# Redesigning a minibinder against a Butyrivibrio LytTr protein

The target was a LytTr DNA-binding domain-containing protein from an unclassified Butyrivibrio.

Target sequence: MKLFSVQPLDFLVKPIRTENLTRALKRGFEIIGDSSDYFIYKTGRDNTTISCKDILYLSSDKRIINIVCRDETIEYYGKLADELKKLPDYFLQVHTSYVINMNAIKRSNGDSVIMNNEKEINISRKYADAFRKNVFLRMKKMCVL

Starting binder: NSSDRIDELMDEFFKIFNEIINIMKRIAKIIKKEGGNEKLMRLFIELFYLFVKLFESFIDEIEEELSQ

The two are predicted to dock like this:
């Protein structure tokens, strides 16, 4: 058997129990972030929606919230703590002024995260233990079929 | 030291996570656009199982570090 001469596709093609196929597909699509989660924010009297999958992070400066996406930044009046309550559990506060989408992290070095748009966000000491804990819990959640 | 090792493991996690996820997204796009065939659906599932196996190894290493 020549494992080193086997193409990745050939090596990966092994029997999969049929009773698990549907669940494995659903889990795979969940992991790649193909979800319908939406975030609602208020500008004046208007409610506006945005898909959570498009959000990299939220930032705050005084009472101004920025929703940062890959191609746009949305600015509105609000409090970061109130906005976090409305977000799915894969959004974490890592700094008094930053809430990040864990699905949008490119790298982490323990003191900061680099987001998928190359923005570096410092993890403040107050949030560091919660950050490590939540990443670890998310790793465990991803491994459950 | 345990804290530094856990941070290294988490950094490796994010690197591998992004690589596998990007490949799975490309396959998912083909499945949605053209309809899945058995080979593509099996490849997607095999990549998901590879993902699970790799991350179980990371979880085990992190748990070992935390137990010290």
């Amino acid at each position: 058997m020549k494992l080193f001469s086997v193409q990745p596709l050939d090596f990966l093609v092994k029997p999969i129990r049929t009773e698990n196929l549907t669940r494995a597909l659903k889990r795979g699509f969940e992991i790649i972030g193909d979800s319908s989660d939406y975030f609602i924010y208020k500008t004046g009297r208007d409610n506006t929606t945005i898909s959570c999958k498009d959000i990299l992070y939220l930032s705050s400066d005084k009472r101004i919230i920025n929703i940062v996406c890959r191609d746009e930044t949305i600015e509105y009046y609000g409090k970061l703590a109130d906005e976090l309550k409305k977000l799915p559990d894969y959004f974490l506060q890592v700094h008094t002024s930053y809430v990040i989408n864990m699905n949008a992290i490119k790298r982490s070095n323990g003191d900061s995260v680099i987001m998928n748009n190359e923005k570096e966000i410092n993890i403040s000491r107050k949030y560091a233990d919660a950050f490590r804990k939540n990443v670890f819990l998310r790793m465990k959640k991803m491994c459950v079929l | 030291n345990s804290s530094d090792r856990i941070d290294e493991l988490m950094d490796e996690f994010f690197k591998i996570f992004n690589e596998i996820i990007n490949i799975m997204k490309r396959i998912a796009k083909i499945i949605k656009k053209e309809g899945g065939n058995e080979k593509l659906m099996r490849l997607f599932i095999e990549l998901f199982y590879l993902f699970v196996k790799l991350f179980e190894s990371f979880i085990d290493e992190i748990e070992e570090e935390l137990s010290q």

Every structure and outcome here is a computer prediction, with no experimental check.

## Step 1: A28R and E46L

The binder's A28, in helix 1, touched target F29, while its E46, in helix 2, rested against target L12. After A28R and E46L, predicted affinity was about that of the starting design, and neither replacement was kept.

R28 added target I32 and a salt bridge to target D34, and L46 added target F11. However, the binder's K32 lost its own bridge to D34, so the arginine may simply have taken over an existing job.

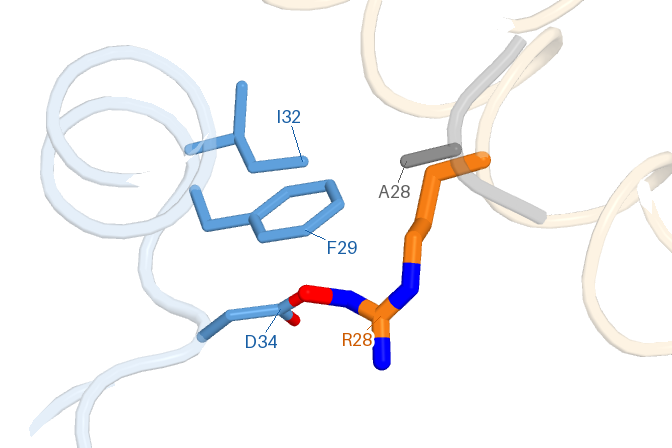
A28R near target F29, I32 and D34, with the old side chain in gray, the new one in orange and target residues in blue. Only one of the repeated predictions is pictured each time, with dashes for its possible hydrogen bonds; the text goes by what most predictions agree on, which may be fewer bonds.

## Step 2: I21L

The binder's I21, in helix 1, lay against target I31 and I32. In the modelled complex, the I21L variant bound about as favorably as the best design so far and was set aside.

Leucine met the same partners, suggesting that this greasy patch accepts either branching pattern.

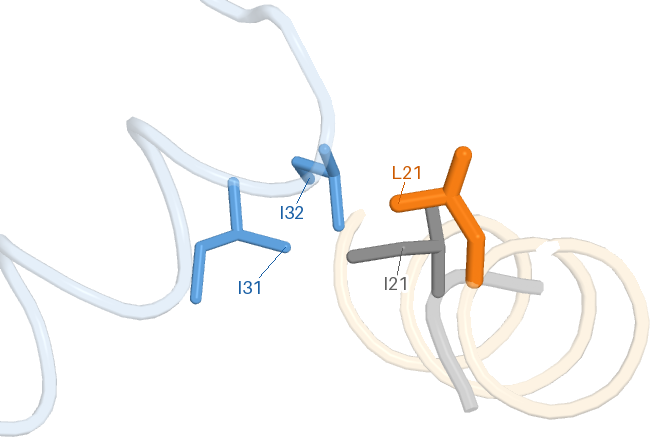
I21L beside target I31 and I32.

## Step 3: E46D

E46D, alone this time, shortened the helix 2 glutamate that touched target L12. Binding was expected to stay level with the best design so far, and glutamate remained.

Aspartate still reached L12. With leucine also tolerated in step 1, neither length nor charge seemed important here.

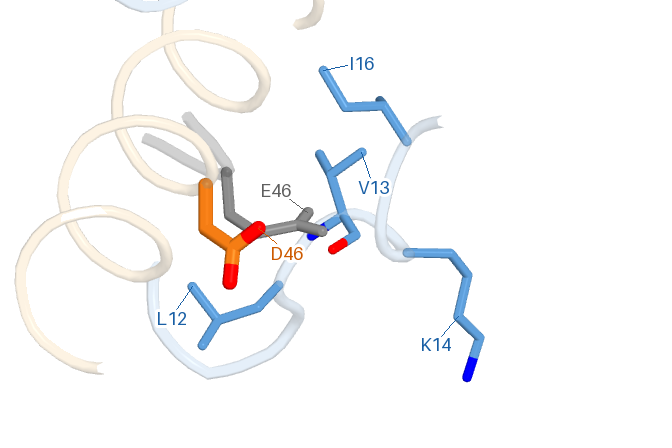
E46D with target L12, V13, K14 and I16.

## Step 4: F14E

The binder's F14, in helix 1, sat against target I105, S108 and V135. The F14E variant was predicted to perform worse than the best design so far and was dropped.

It could not be placed reliably on the target. Putting a charge on this largely nonpolar patch probably cost both the ring's packing and the energy needed to strip water from the new side chain.

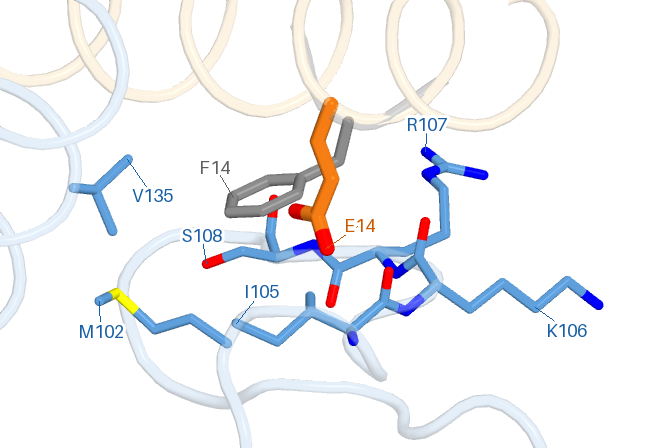
F14E, overlaid on the earlier design's pose, with target I105, S108 and V135.

## Step 5: L43I

The binder's L43, in helix 2, had no consistent contact with the target. What L43I did, basically, was leave predicted binding as it was, so leucine stayed.

Isoleucine found no lasting partner either, and the target presumably had little way to tell them apart.

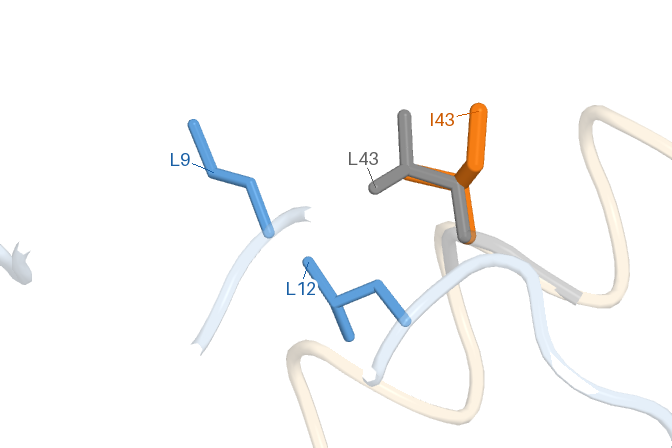
L43I with target L9 and L12.

## Step 6: R42S

The binder's R42, in helix 2, only grazed target I16. Following R42S, computed affinity held steady relative to the best design so far, and the replacement was not adopted.

Serine made no regular contact, suggesting that the arginine had contributed little. Hydrogen bonds appeared elsewhere, from binder S3 to target R132 and from binder D11 to the backbone of target S108, without a clear benefit.

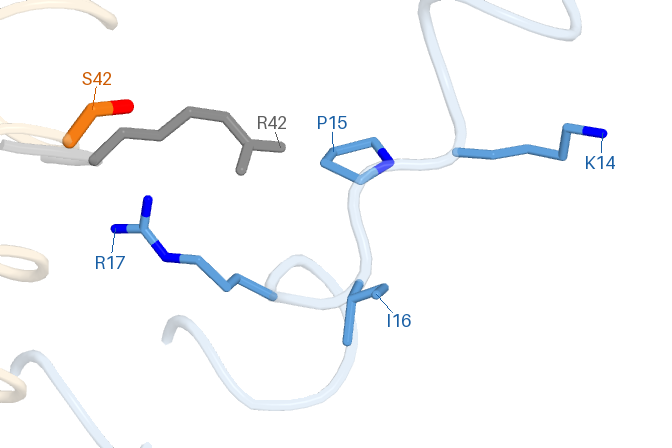
R42S near target K14, P15, I16 and R17.

## Step 7: R42I and I59W

R42I changed that same lightly engaged arginine, while I59W enlarged a helix 2 residue nestled among target F136, M139, K140 and C143. In the modelled complex, this variant bound less favorably than the best design so far and was discarded.

No trustworthy binding arrangement emerged. Since position 42 had tolerated serine, crowding by the tryptophan is the likelier explanation, although neither replacement was tested alone.

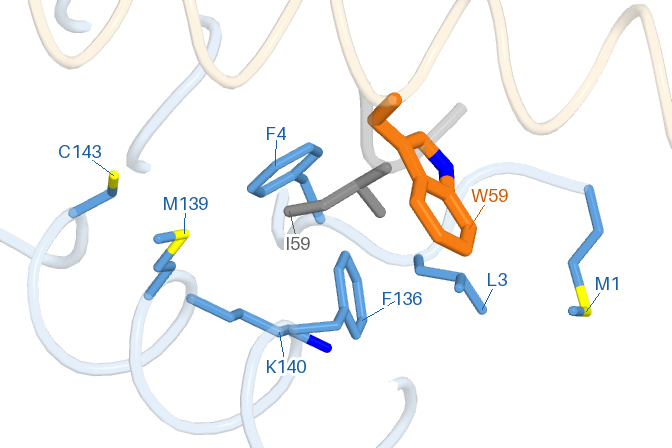
I59W among target F136, M139, K140 and C143.

## Step 8: F44Y and F51Y

F44Y and F51Y each added a hydroxyl to a ring in helix 2. The binder's F44 had covered target L25, G28, F29 and I32, and its F51 had touched target I31 and M142. Binding was expected to match the best design so far, and both phenylalanines stayed.

Y44 let go of F29 and I32, and Y51 of M142. Meanwhile, binder F17 reached target I31 and binder L66 reached target F136, perhaps making up the difference.

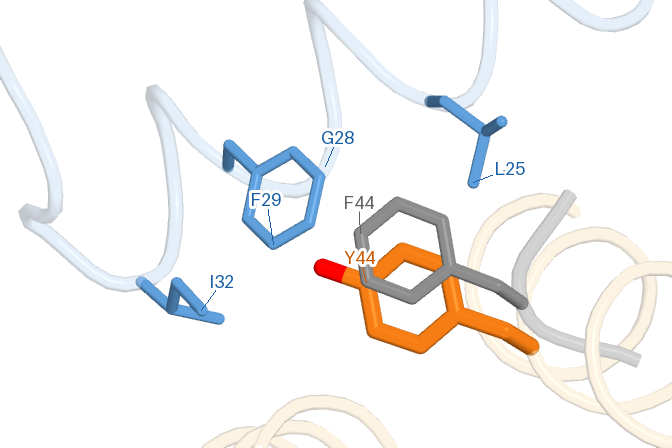
F44Y against target L25, G28, F29 and I32.

## Step 9: M24L

The binder's M24, in helix 1, lay over target G28 and I32. The M24L variant was predicted to perform on par with the best design so far and was not retained.

Leucine kept only I32. Binder L50 picked up target F11, while binder F48 and F51 lost target A24 and M142, respectively. The nonpolar contacts seemed to have shuffled without a net gain.

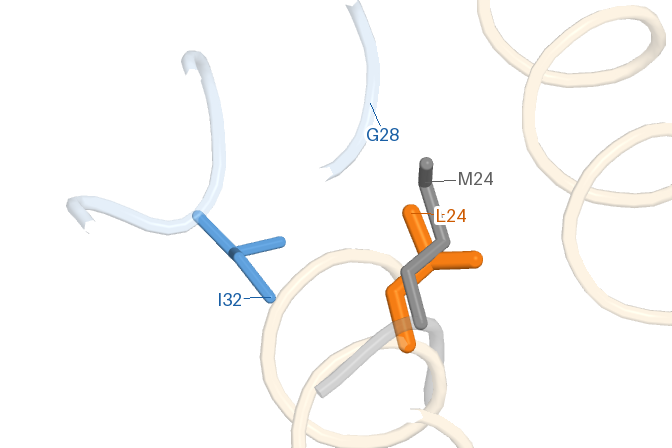
M24L next to target G28 and I32.

## Step 10: F13H

The binder's F13, in helix 1, leaned on target M139. The predicted effect of F13H was to reduce binding, so phenylalanine stayed.

The variant's position on the target was uncertain. Histidine is also a flat ring, but smaller and more polar, which probably suited the oily methionine less well.

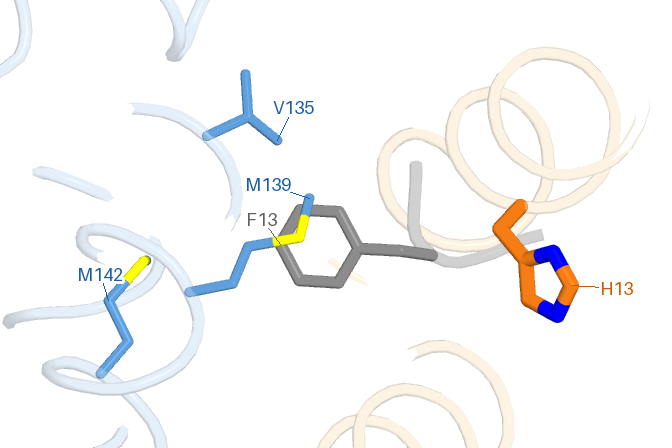
F13H with target V135, M139 and M142.

## Step 11: K15L

The binder's K15, in helix 1, sat close to another positive charge, target R107. With K15L, predicted affinity was maintained relative to the best design so far, which remained the starting sequence.

Leucine removed the like-charge pairing but made no stable contact of its own. The repulsion may have been mild, since water can screen flexible charged side chains.

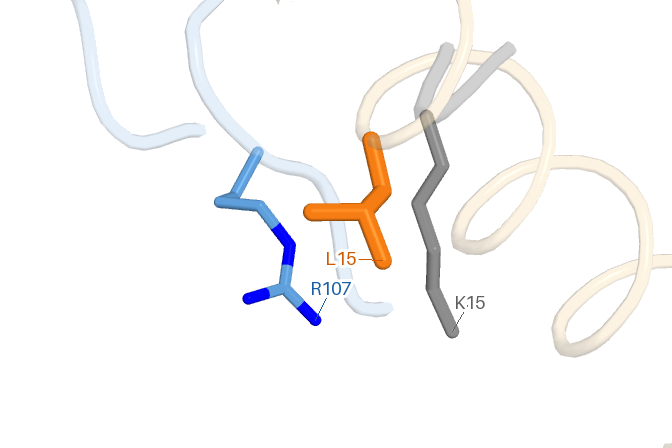
K15L near target R107.

## Step 12: M10I

The binder's M10, in helix 1, touched target R132 and V135. In the modelled complex, the M10I variant bound more favorably than the best design so far and took its place.

Isoleucine kept the same partners, and the binder's nearby F13 now also reached V135. A shorter, stiffer side chain may have let this cluster settle more snugly.

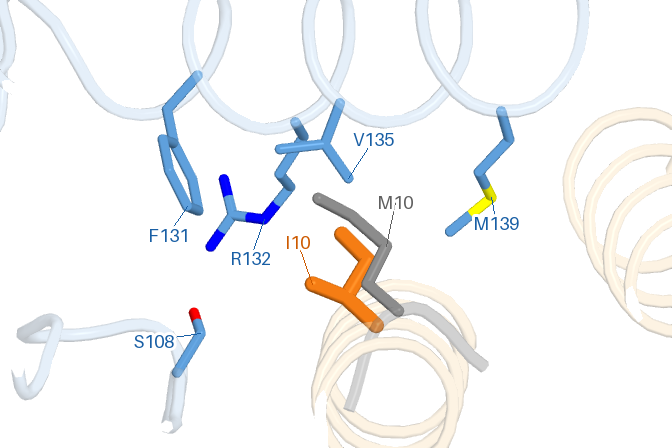
M10I with target S108, F131, R132, V135 and M139.

## Step 13: F14K

On the M10I design, F14K put a positive charge in place of the helix 1 ring that met target I105, S108 and V135. Binding was expected to fall far below that of the best design so far, and the replacement was rejected.

As with glutamate, no dependable pose was found. Both charges had now fared poorly, which points to a need for nonpolar bulk here.

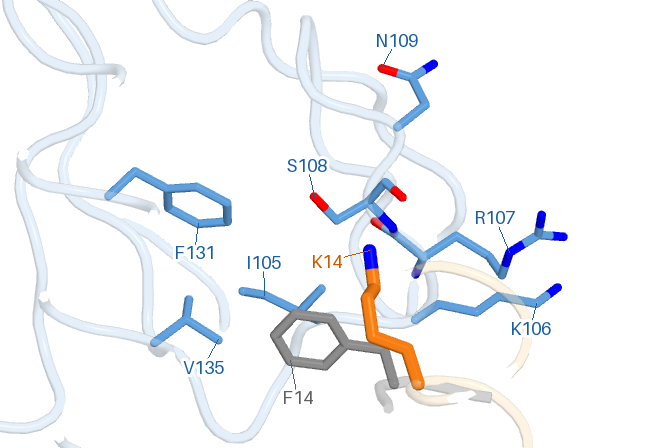
F14K, overlaid on the earlier design's pose, with target I105, S108, F131 and V135.

## Step 14: F13L and F44L

F13L and F44L exchanged a ring in each helix for leucine. The binder's F13 had contacted target V135 and M139, and its F44 target L25, G28, F29 and I32. This variant was predicted to perform far worse than the best design so far and was abandoned.

It had no convincing placement on the target. Leucine is hydrophobic but offers less surface, which would fit the histidine result at 13 and the tolerance of tyrosine at 44. The loss cannot be assigned to either replacement alone.

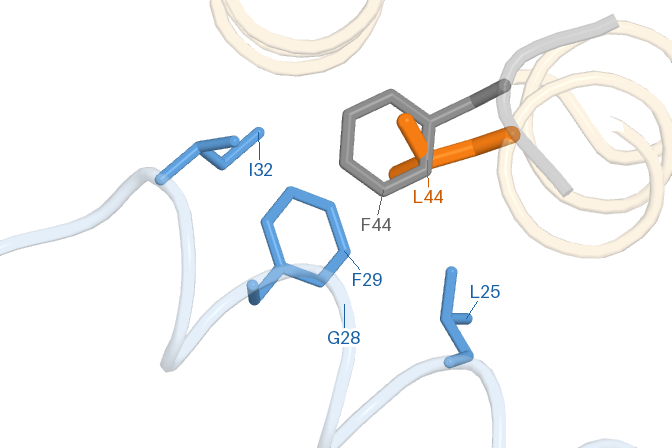
F44L with target L25, G28, F29 and I32.

## Step 15: D7N

The binder's D7, early in helix 1, touched target G110 and formed a salt bridge with target R132. What D7N did was weaken predicted binding, so aspartate stayed.

Asparagine touched target N109 and G110, but the bridge was gone. The two side chains are almost the same shape, making the lost charge the likely cause.

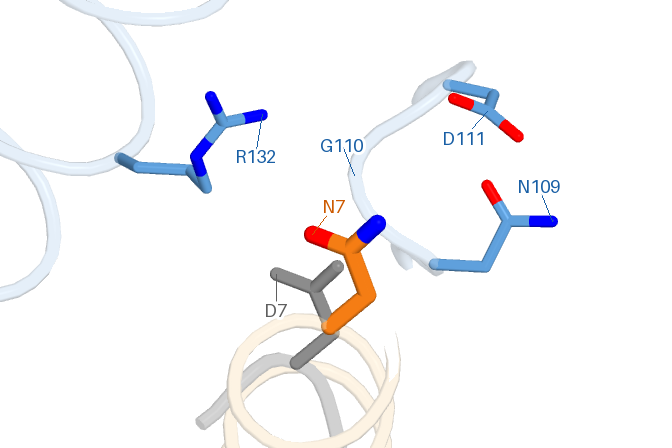
D7N with target N109, G110, D111 and R132.

## Step 16: R26K and L50M

R26K in helix 1 and L50M in helix 2 changed binder residues without persistent target contacts. Computed affinity stayed about where it was for the best design so far, and neither was carried forward.

K26 remained unengaged, while M50 reached target V6. That contact was apparently too peripheral to matter much.

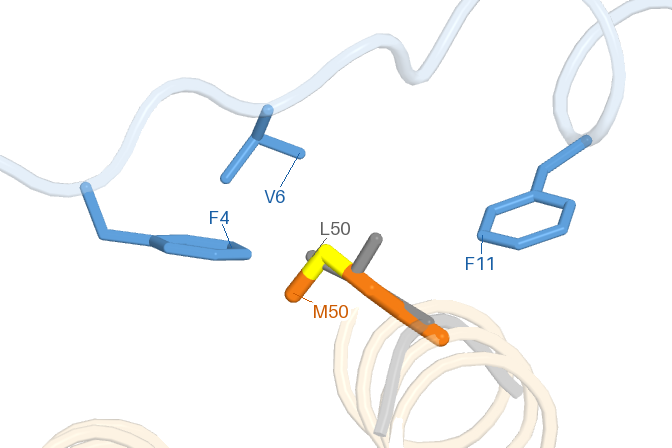
L50M with target F4, V6 and F11.

## Step 17: M24I and I62W

M24I changed the helix 1 methionine over target G28 and I32, and I62W enlarged a helix 2 residue beside target F136 and M139. In the modelled complex, this variant bound more favorably than the best design so far, and both replacements joined M10I.

I24 added target I31, and W62 extended to target R132 and V135. Smaller shifts followed, with binder I10 gaining target S108 and binder K25 losing target I32. Broader nonpolar coverage plausibly explains the improvement, though the two replacements' shares are unknown.

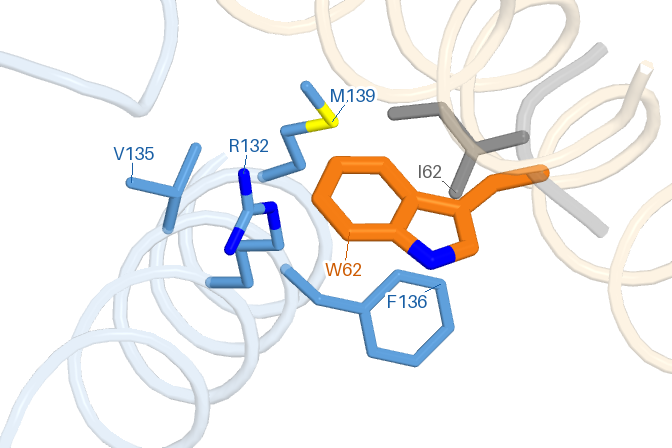
I62W against target R132, V135, F136 and M139.

## Step 18: F17H

The binder's F17, in helix 1, touched target M142. With F17H, binding was expected to rise far above that of the best design so far, and the replacement was kept.

Histidine retained M142, added target N103 and R138, and formed a hydrogen bond with R138. Binder F13 also reached R138 and binder I20 reached M142, although a few contacts disappeared, including binder N18's hydrogen bond to the backbone of target K106. The likely advantage was a ring that could both pack and accept a hydrogen bond where nonpolar surface met polar neighbors.

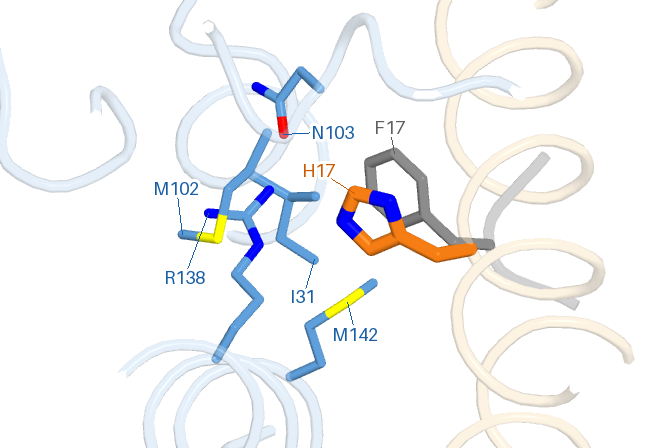
F17H with target N103, R138 and M142.

## What this target wants from a binder

The best design overall carried M10I, F17H, M24I and I62W, and was predicted to bind far better than the starting one.

Final binder: NSSDRIDELIDEFFKIHNEIINIIKRIAKIIKKEGGNEKLMRLFIELFYLFVKLFESFIDEWEEELSQ

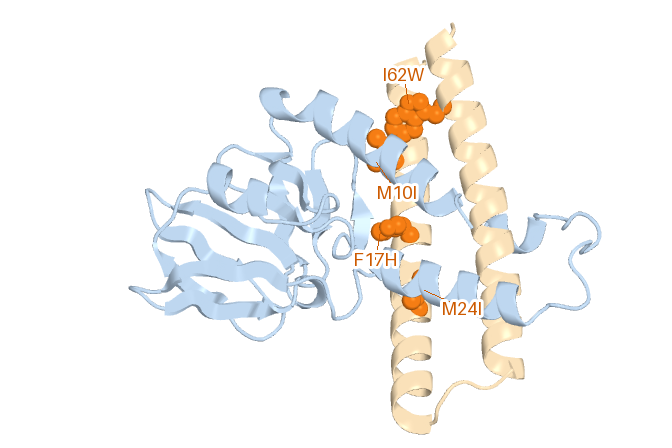
The final complex, with the target in pale blue, the binder in pale orange and side chains that differ from the start as orange spheres.

The predictions favored nonpolar coverage of the target helix bearing V135, F136, M139 and M142. On the binder, that meant large hydrophobic rings at 13 and 14, with F14 also reaching target I105 and S108, and a compact isoleucine at 10. Isoleucine remained at 59, while tryptophan fitted at 62, favored together with isoleucine at 24. That isoleucine joined binder I21, F44 and F48 along the target stretch from A24 to I32.

Polar groups were favored where they had a partner: a negative charge at binder position 7 for target R132, and histidine at 17 for target R138.

The predictions argued against either charge at binder position 14, histidine at 13 and neutralizing D7. On the less certain evidence of paired replacements, they also discouraged tryptophan at 59 and shrinking the rings at 13 and 44 together. The replacements tried at 15, 26, 43, 46 and 50 made little predicted difference, even when they added a contact.